Researcher: The target is UPF0102 protein KBB46_00415, from the Patescibacteria group.

Target sequence: MAKHNEVGKIGEGIAKEFLMGKGFIFVSANYRKPYGEIDLIFKDISNKYVFIEVKSVSWETPTTGNPSVSHETPHPEENIHPQKIQRLKRVIQTYLVSHEIVGDWQFDVIAVFLDQKNQNAKIRHLKNIILET

Starting nanobody: EVQLVESGGGLVQPGGSLRLSCAASGFTISDAGMSWVRQAPGKGLEWIGRITKYGFKLYNPSLESLVTISRDNSKNTLYLQMNSLRAEDTATYYCARFNPRRTPASDDSYDYWGQGTTVTVSS

Backbone model:
């Protein structure tokens, strides 16, 4: 319980730092409505709004010996529940209307893989995910 | 007042190992994200890796097996351990403090850089 909550907070912080390091402009975090929330909102270097879902995974490799890196790495970005997609679409639309944003925007997923034993992290940035349903 | 001073560079034979140091002053090194970046002669900057302010390390995938980033908070010093060095690892190595703001100069956002330490891999 505490470990899961802390993993999520650390993952969001790492994702925010990653995007800022790429020159993205931070706009807001945890934009919430009764029907959904957006983890991070940025503008990219061309001033386009980017709405971001952060998925954090803590994993351990205690005694397996051989590192099996690519095939067995979790893909948390593939687990966006259809109900979550519907909520994201609604809350993004609310944000766009509320801020009078008429230009292009996109939705991204940032997967943060945290190896707390070795204090290593890896990021997978999935750009321009189409929110279907 | 922020200063970063790299050291530990020099001549090393192929297959050798080297540890670079980055002594920080004017701030507490554990409060900031810190990166190692290198520039080979006649080439652009290549990001090696970062230790985040949360203590997690991220690496350039092409270098991940060759390098290890660490820090010693009691000495306010960042380290880069390099192993199995090759001629293409010849470069000037810089440490840089992550700037969380967008910069107009590059895709990477570092507000302070060291002067660099030169590593030459040659027989």
């Amino acid at each position: 319980m505490a470990k899961h909550n802390e993993v999520g907070k650390i993952g969001e912080g790492i994702a925010k730092e990653f995007l800022m390091g790429k020159g993205f402009i931070f706009v807001s975090a945890n934009y919430r409505k009764p029907y959904g929330e957006i983890d991070l909102i940025f503008k990219d270097i061309s001033n386009k709004y980017v709405f971001i879902e952060v998925k954090s995974v803590s994993w351990e490799t205690p005694t397996t010996g051989n590192p099996s890196v690519s095939h067995e790495t979790p893909h948390p970005e593939e687990n966006i529940h259809p109900q979550k997609i519907q909520r994201l679409k609604r809350v993004i639309q609310t944000y766009l209307v509320s801020h009078e944003i008429v230009g292009d925007w996109q939705f991204d997923v940032i997967a943060v893989f945290l190896d707390q034993k070795n204090q290593n992290a890896k990021i997978r940035h999935l750009k321009n995910i189409i929110l279907e349903t | 007042e922020v200063q970063l001073v790299e050291s530990g560079g020099g001549l090393v034979q192929p297959g050798g190992s080297l540890r670079l140091s980055c002594a920080a002053s004017g701030f507490t090194i554990s409060d900031a994200g810190m990166s190692w970046v290198r520039q080979a002669p006649g080439k652009g900057l290549e990001w090696i890796g970062r230790i985040t302010k949360y203590g997690f390390k991220l690496y350039n995938p092409s270098l991940e097996s060759l390098v290890t980033i660490s820090r010693d908070n009691s000495k306010n010093t960042l380290y880069l351990q390099m192993n199995s060095l090759r001629a293409e690892d010849t470069a000037t190595y810089y440490c840089a403090r992550f700037n969380p703001r967008r910069t107009p100069a590059s895709d990477d956002s570092y507000d302070y850089w060291g002067q660099g330490t030169t590593v030459t891999v040659s027989s």

Modeller: Every structure and binding outcome here is computed, not measured.

Researcher: Numbering each chain sequentially, what does K53L+P100L do in the nanobody?

Modeller: K53 in CDR2 grazes target E17, and P100 in CDR3 rests on target M20. The pair is predicted to improve binding and becomes the running best. The L53 backbone hydrogen-bonds to E17, and L100 packs against that same glutamate. Closer engagement of E17 may help, though neither replacement can be credited alone.

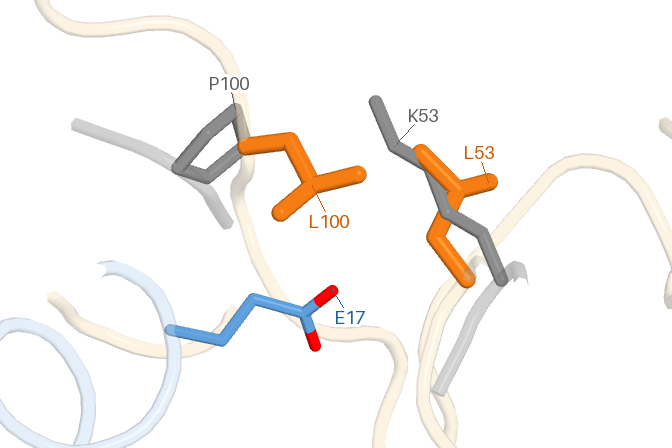
K53L+P100L near target E17, with the old binder laid onto the new pose, old side chains gray, new ones orange and target residues blue. These views use one predicted model apiece and draw its polar contacts as dashes; only those that persist from model to model count as bonds in the text.

Researcher: What about F56Y in CDR2?

Modeller: F56 nestles among target I10, I14, L114, Q116, Q119, N120 and A121. Predicted binding is about the same, so F56 stays. Tyrosine keeps all those neighbours, suggesting that the ring does the work and the hydroxyl adds little.

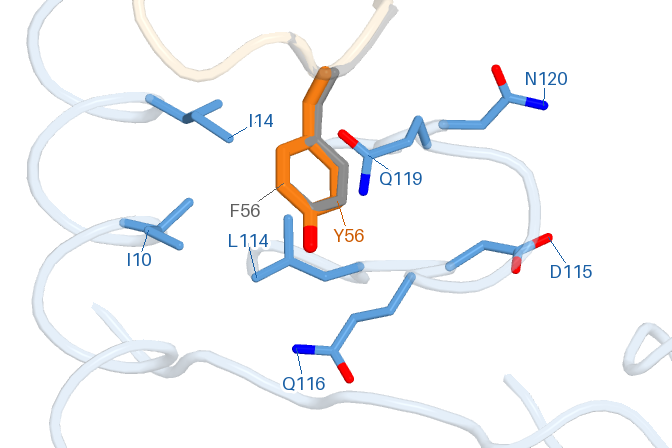
F56Y among target I10, I14, L114, D115, Q116, Q119 and N120.

Researcher: And Y54I, in the same loop?

Modeller: Y54 lies against I10 and G13 on a target helix. The replacement is predicted to impair binding. Isoleucine reaches only I10, while binder F56 loses target A121 and binder F98 loses target G21. A flat ring probably covers the surface left open by G13 better than a short, branched side chain.

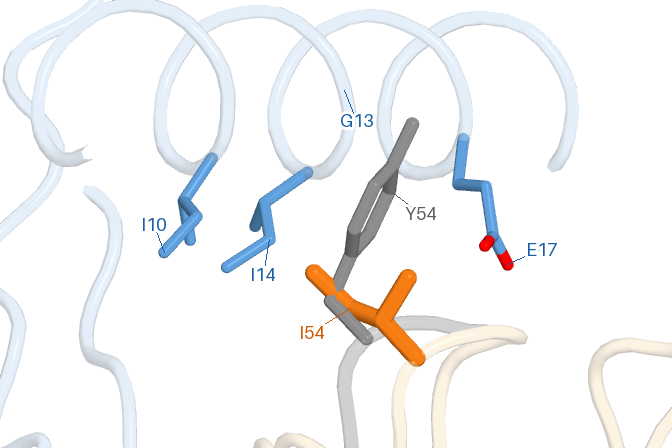
Y54I beside target I10, G13, I14 and E17.

Researcher: How does Y54Q compare with the running best?

Modeller: It removes the same ring from target I10 and G13, and is predicted to impair binding. The modelled pose is too uncertain to assign contacts, though flexible, polar glutamine is plausibly a poor substitute for an aromatic face.

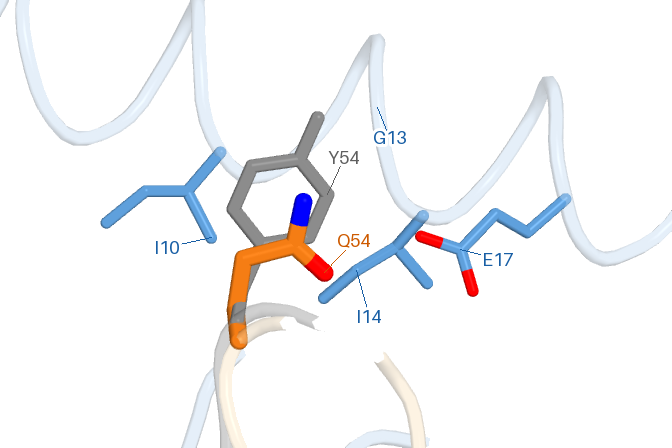
Y54Q with target I10, G13, I14 and E17.

Researcher: What happens with L58K+S109N?

Modeller: L58 in CDR2 touches target I14, A121 and I123. S109 in CDR3 hydrogen-bonds to the target's M20 backbone and sits against G21. This design is predicted to impair binding severely, and no reliable pose emerges. Placing a charge on a hydrophobic patch could be costly, but the asparagine may also contribute.

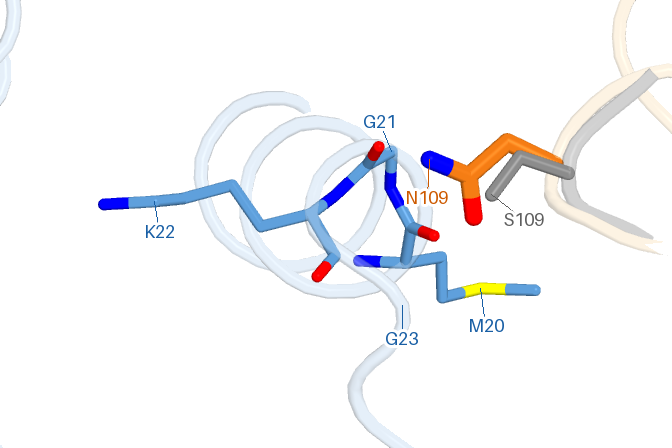
S109N near target M20, G21, K22 and G23, with the variant laid onto the earlier design's pose.

Researcher: And Y59S+R102Y?

Modeller: Y59 in CDR2 only brushes target N120, as R102 in CDR3 does target I25. Together the replacements are predicted to impair binding. S59 has no consistent contact, Y102 meets target M20, and binder L58 gains target K122. However, binder T52 loses target E17, F98 loses target G21, and the K57 side chain loses its bond to target Q119. These scattered losses may outweigh the gains.

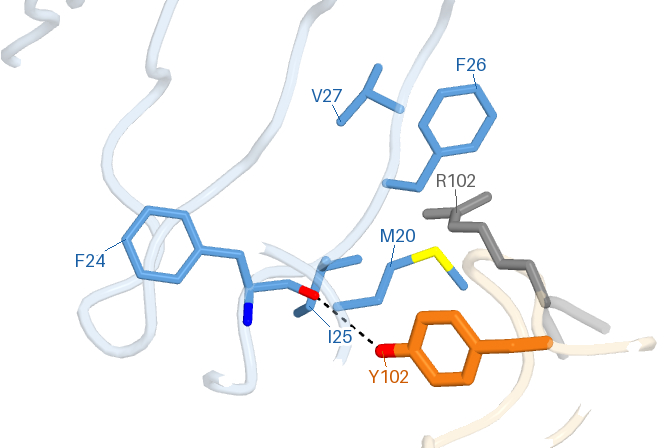
R102Y with target M20, F24, I25, F26 and V27.

Researcher: What does F98L do in CDR3?

Modeller: F98 spans E17, M20 and G21 on the target helix. Leucine is predicted to improve binding greatly, and joins the running best. It touches only E17. Binder S109 gains a hydrogen bond to the target's G23 backbone, and binder L58 trades target I14 for K122. Perhaps the smaller side chain lets CDR3 settle more comfortably against the helix.

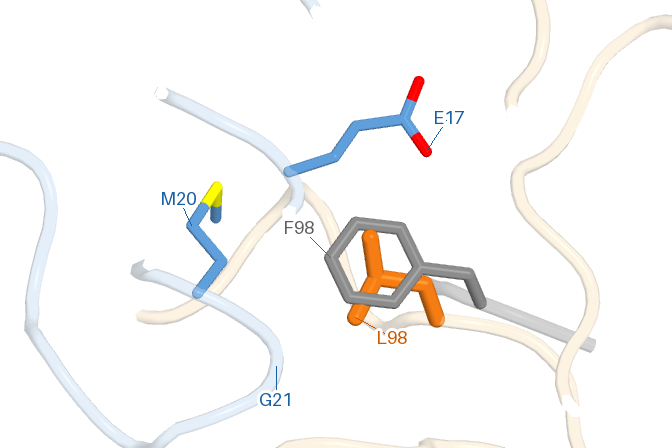
F98L beside target E17, M20 and G21.

Researcher: What about K57R in CDR2?

Modeller: K57 pairs backbone to backbone with target Q119 and A121, while its side chain bonds to the backbone of target N118 and Q119. Binding is predicted to change little, so lysine stays. Arginine keeps the backbone pairing and swaps the side-chain bond to Q119 for one to target N120, possibly an even exchange. Binder R102 stops packing against target G23.

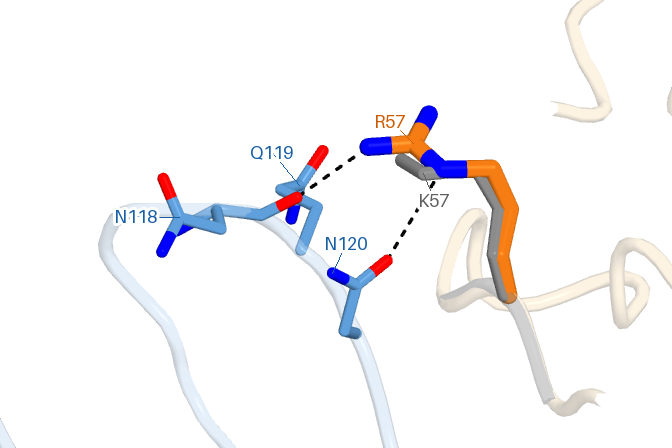
K57R beside target N118, Q119 and N120.

Researcher: And R102S?

Modeller: In the running best, R102 now leans on target G23 and hydrogen-bonds to the backbone of G23 and F24. Serine leaves predicted binding roughly level and is not kept. It merely skims target M20, so the arginine's bonds seem to contribute little, perhaps because water competes for them.

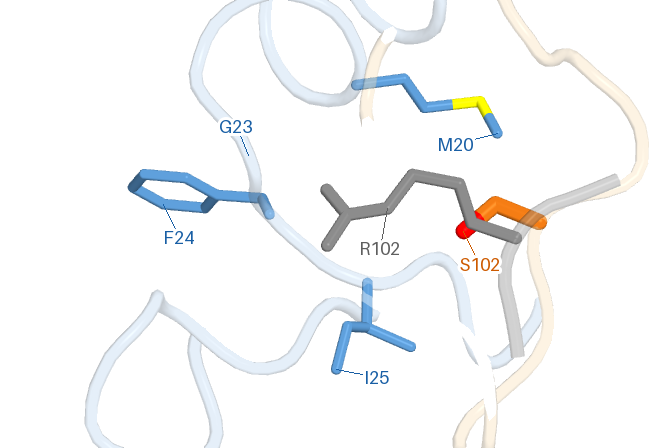
R102S with target M20, G23, F24 and I25.

Researcher: How does K57N fare?

Modeller: K57 bonds to target N118 and Q119 through its side chain, and to Q119 and A121 through its backbone. No real change in binding is predicted, and lysine remains. Asparagine retains only the backbone pairing, and binder R102 loses its packing against target G23. The main chain probably matters most at position 57.

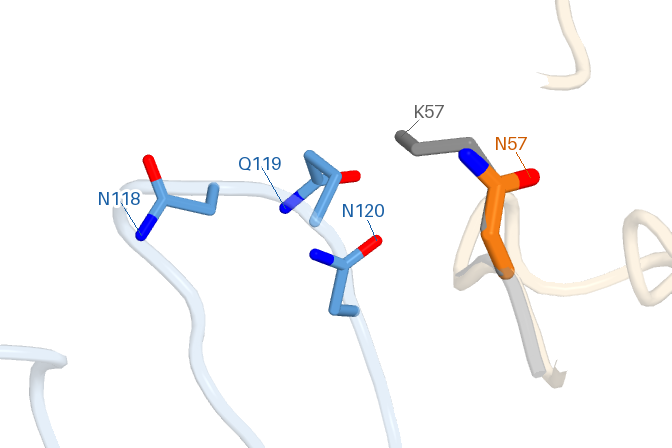
K57N beside target N118, Q119 and N120.

Researcher: What about L53I?

Modeller: L53 rests against target E17 and bonds to it through its own backbone. Predicted binding holds steady, so leucine stays. Isoleucine keeps the bond without the packing. Binder L58 shifts from target K122 to I14, and R102 loses its bond to target G23. The preserved backbone bond may explain why either isomer serves.

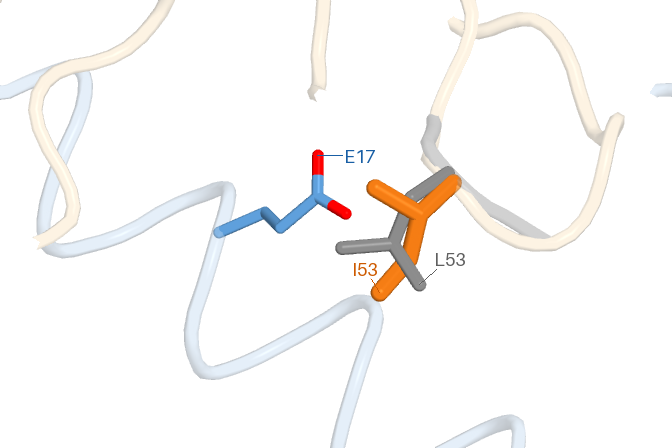
L53I next to target E17.

Researcher: And K57D+S109K?

Modeller: K57 engages target N118, Q119 and A121, while S109 bonds to the backbone of target M20, G21 and G23. The combination is predicted to impair binding sharply. D57 keeps only its backbone pairing, and K109 lies across target G21, K22 and G23 without serine's hydrogen bonds. Among other shifts, binder T52 loses target I14 and F56 loses target A121. Since K57N is tolerated, bulky lysine at the helix end is a plausible cause, but aspartate's negative charge near backbone carbonyls could also hurt.

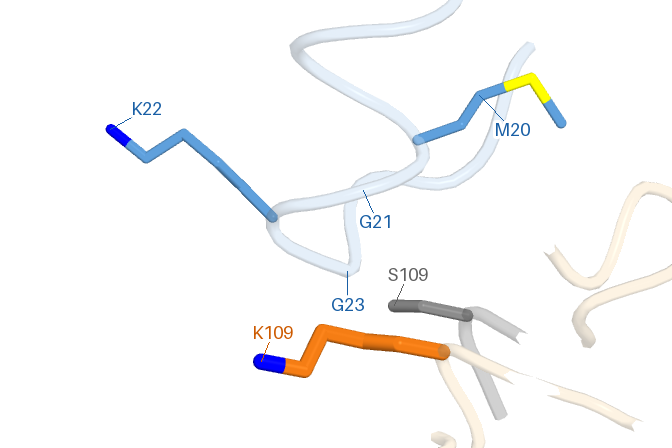
S109K with target M20, G21, K22 and G23.

Researcher: What does G33A do in CDR1?

Modeller: G33 is just within reach of target E17. Alanine is predicted to improve binding and enters the running best. Its contact with E17 is equally faint, so the contacts do not explain the gain. Alanine might steady the loop by restricting backbone motion.

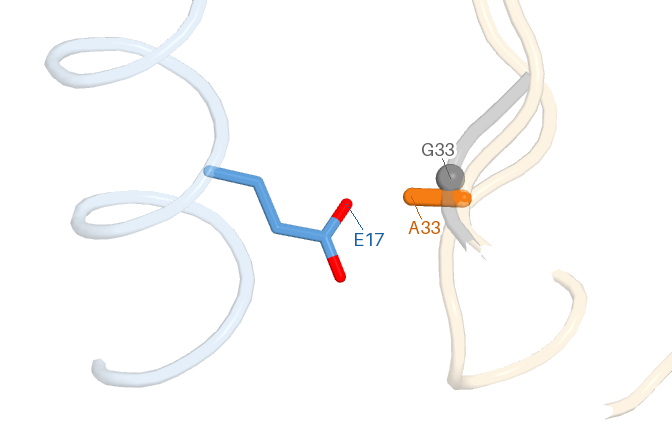
G33A near target E17.

Researcher: How about K57R+S109P?

Modeller: K57 still bonds to target N118, Q119 and A121. S109 bonds to target M20 and G23 and touches G21. Predicted binding is essentially unchanged, and neither replacement is kept. R57 retains lysine's bonds, adds one to target N120 and packs against Q119. P109 touches G21 without hydrogen bonds, and binder R102 lets go of target G23. Compactness may suffice at 109, or arginine may offset a loss there.

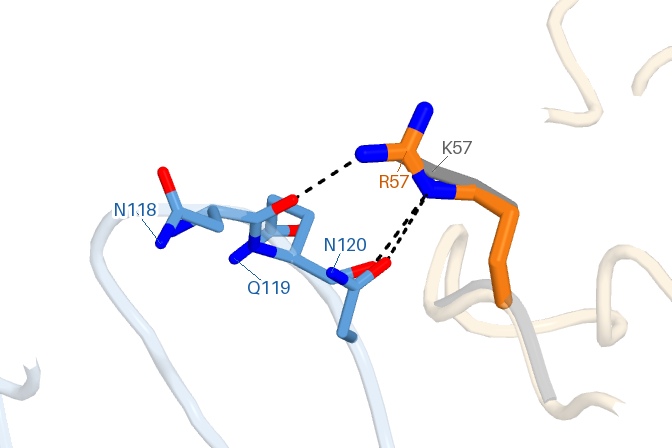
K57R with target N118, Q119 and N120.

Researcher: And L53H?

Modeller: L53 holds target E17 through a backbone hydrogen bond. Histidine is predicted to impair binding. Its side chain bonds to E17 instead, while binder T52 loses E17 and Y54 loses target I14. Binder R102 gains target F26 and V27 but loses its bond to G23. Histidine may be nudging CDR2 off the helix.

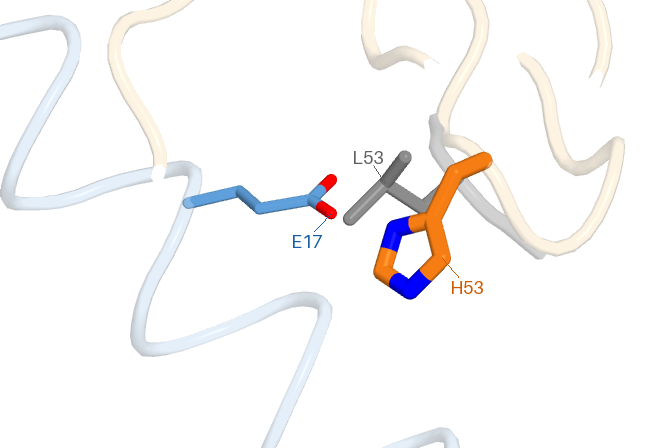
L53H next to target E17.

Researcher: Which design comes out best overall?

Modeller: The one carrying G33A+K53L+F98L+P100L. It is predicted to improve binding greatly over the start, and its interface is modelled with confidence.

Final nanobody: EVQLVESGGGLVQPGGSLRLSCAASGFTISDAAMSWVRQAPGKGLEWIGRITLYGFKLYNPSLESLVTISRDNSKNTLYLQMNSLRAEDTATYYCARLNLRRTPASDDSYDYWGQGTTVTVSS

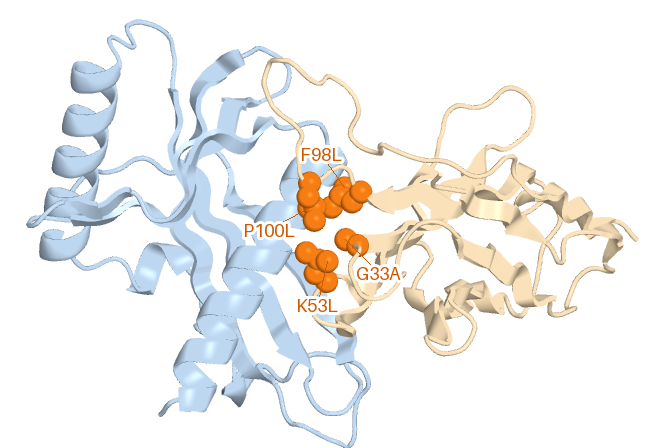
The whole final complex, with the target pale blue, the binder pale orange and side chains that differ from the start as orange spheres.

Researcher: What does this target want from a binder?

Modeller: The predictions favor an interface carried largely by CDR2. That means tyrosine at 54 over target I10, G13 and I14, and phenylalanine or tyrosine at 56 between the target's helix and strands. Position 57 pairs its backbone with target Q119 and A121, and accepts lysine, arginine or asparagine. Hydrophobic L58 covers target A121 and I123, and framework E64 forms a salt bridge with target K122.

Around target E17, they favor alanine at 33, leucine or isoleucine at 53, and leucine over phenylalanine at 98. Leucine at 100 is supported only alongside L53. Serine suits 109, with proline tolerated in the company of R57, and 102 takes arginine or serine.

They argue against isoleucine or glutamine at 54 and histidine at 53. L58K+S109N, K57D+S109K and, less strongly, Y59S+R102Y are disfavored as pairs. Overall, the predictions favor keeping the CDR2 rings and backbone bonds in place, with modestly sized aliphatic side chains around target E17.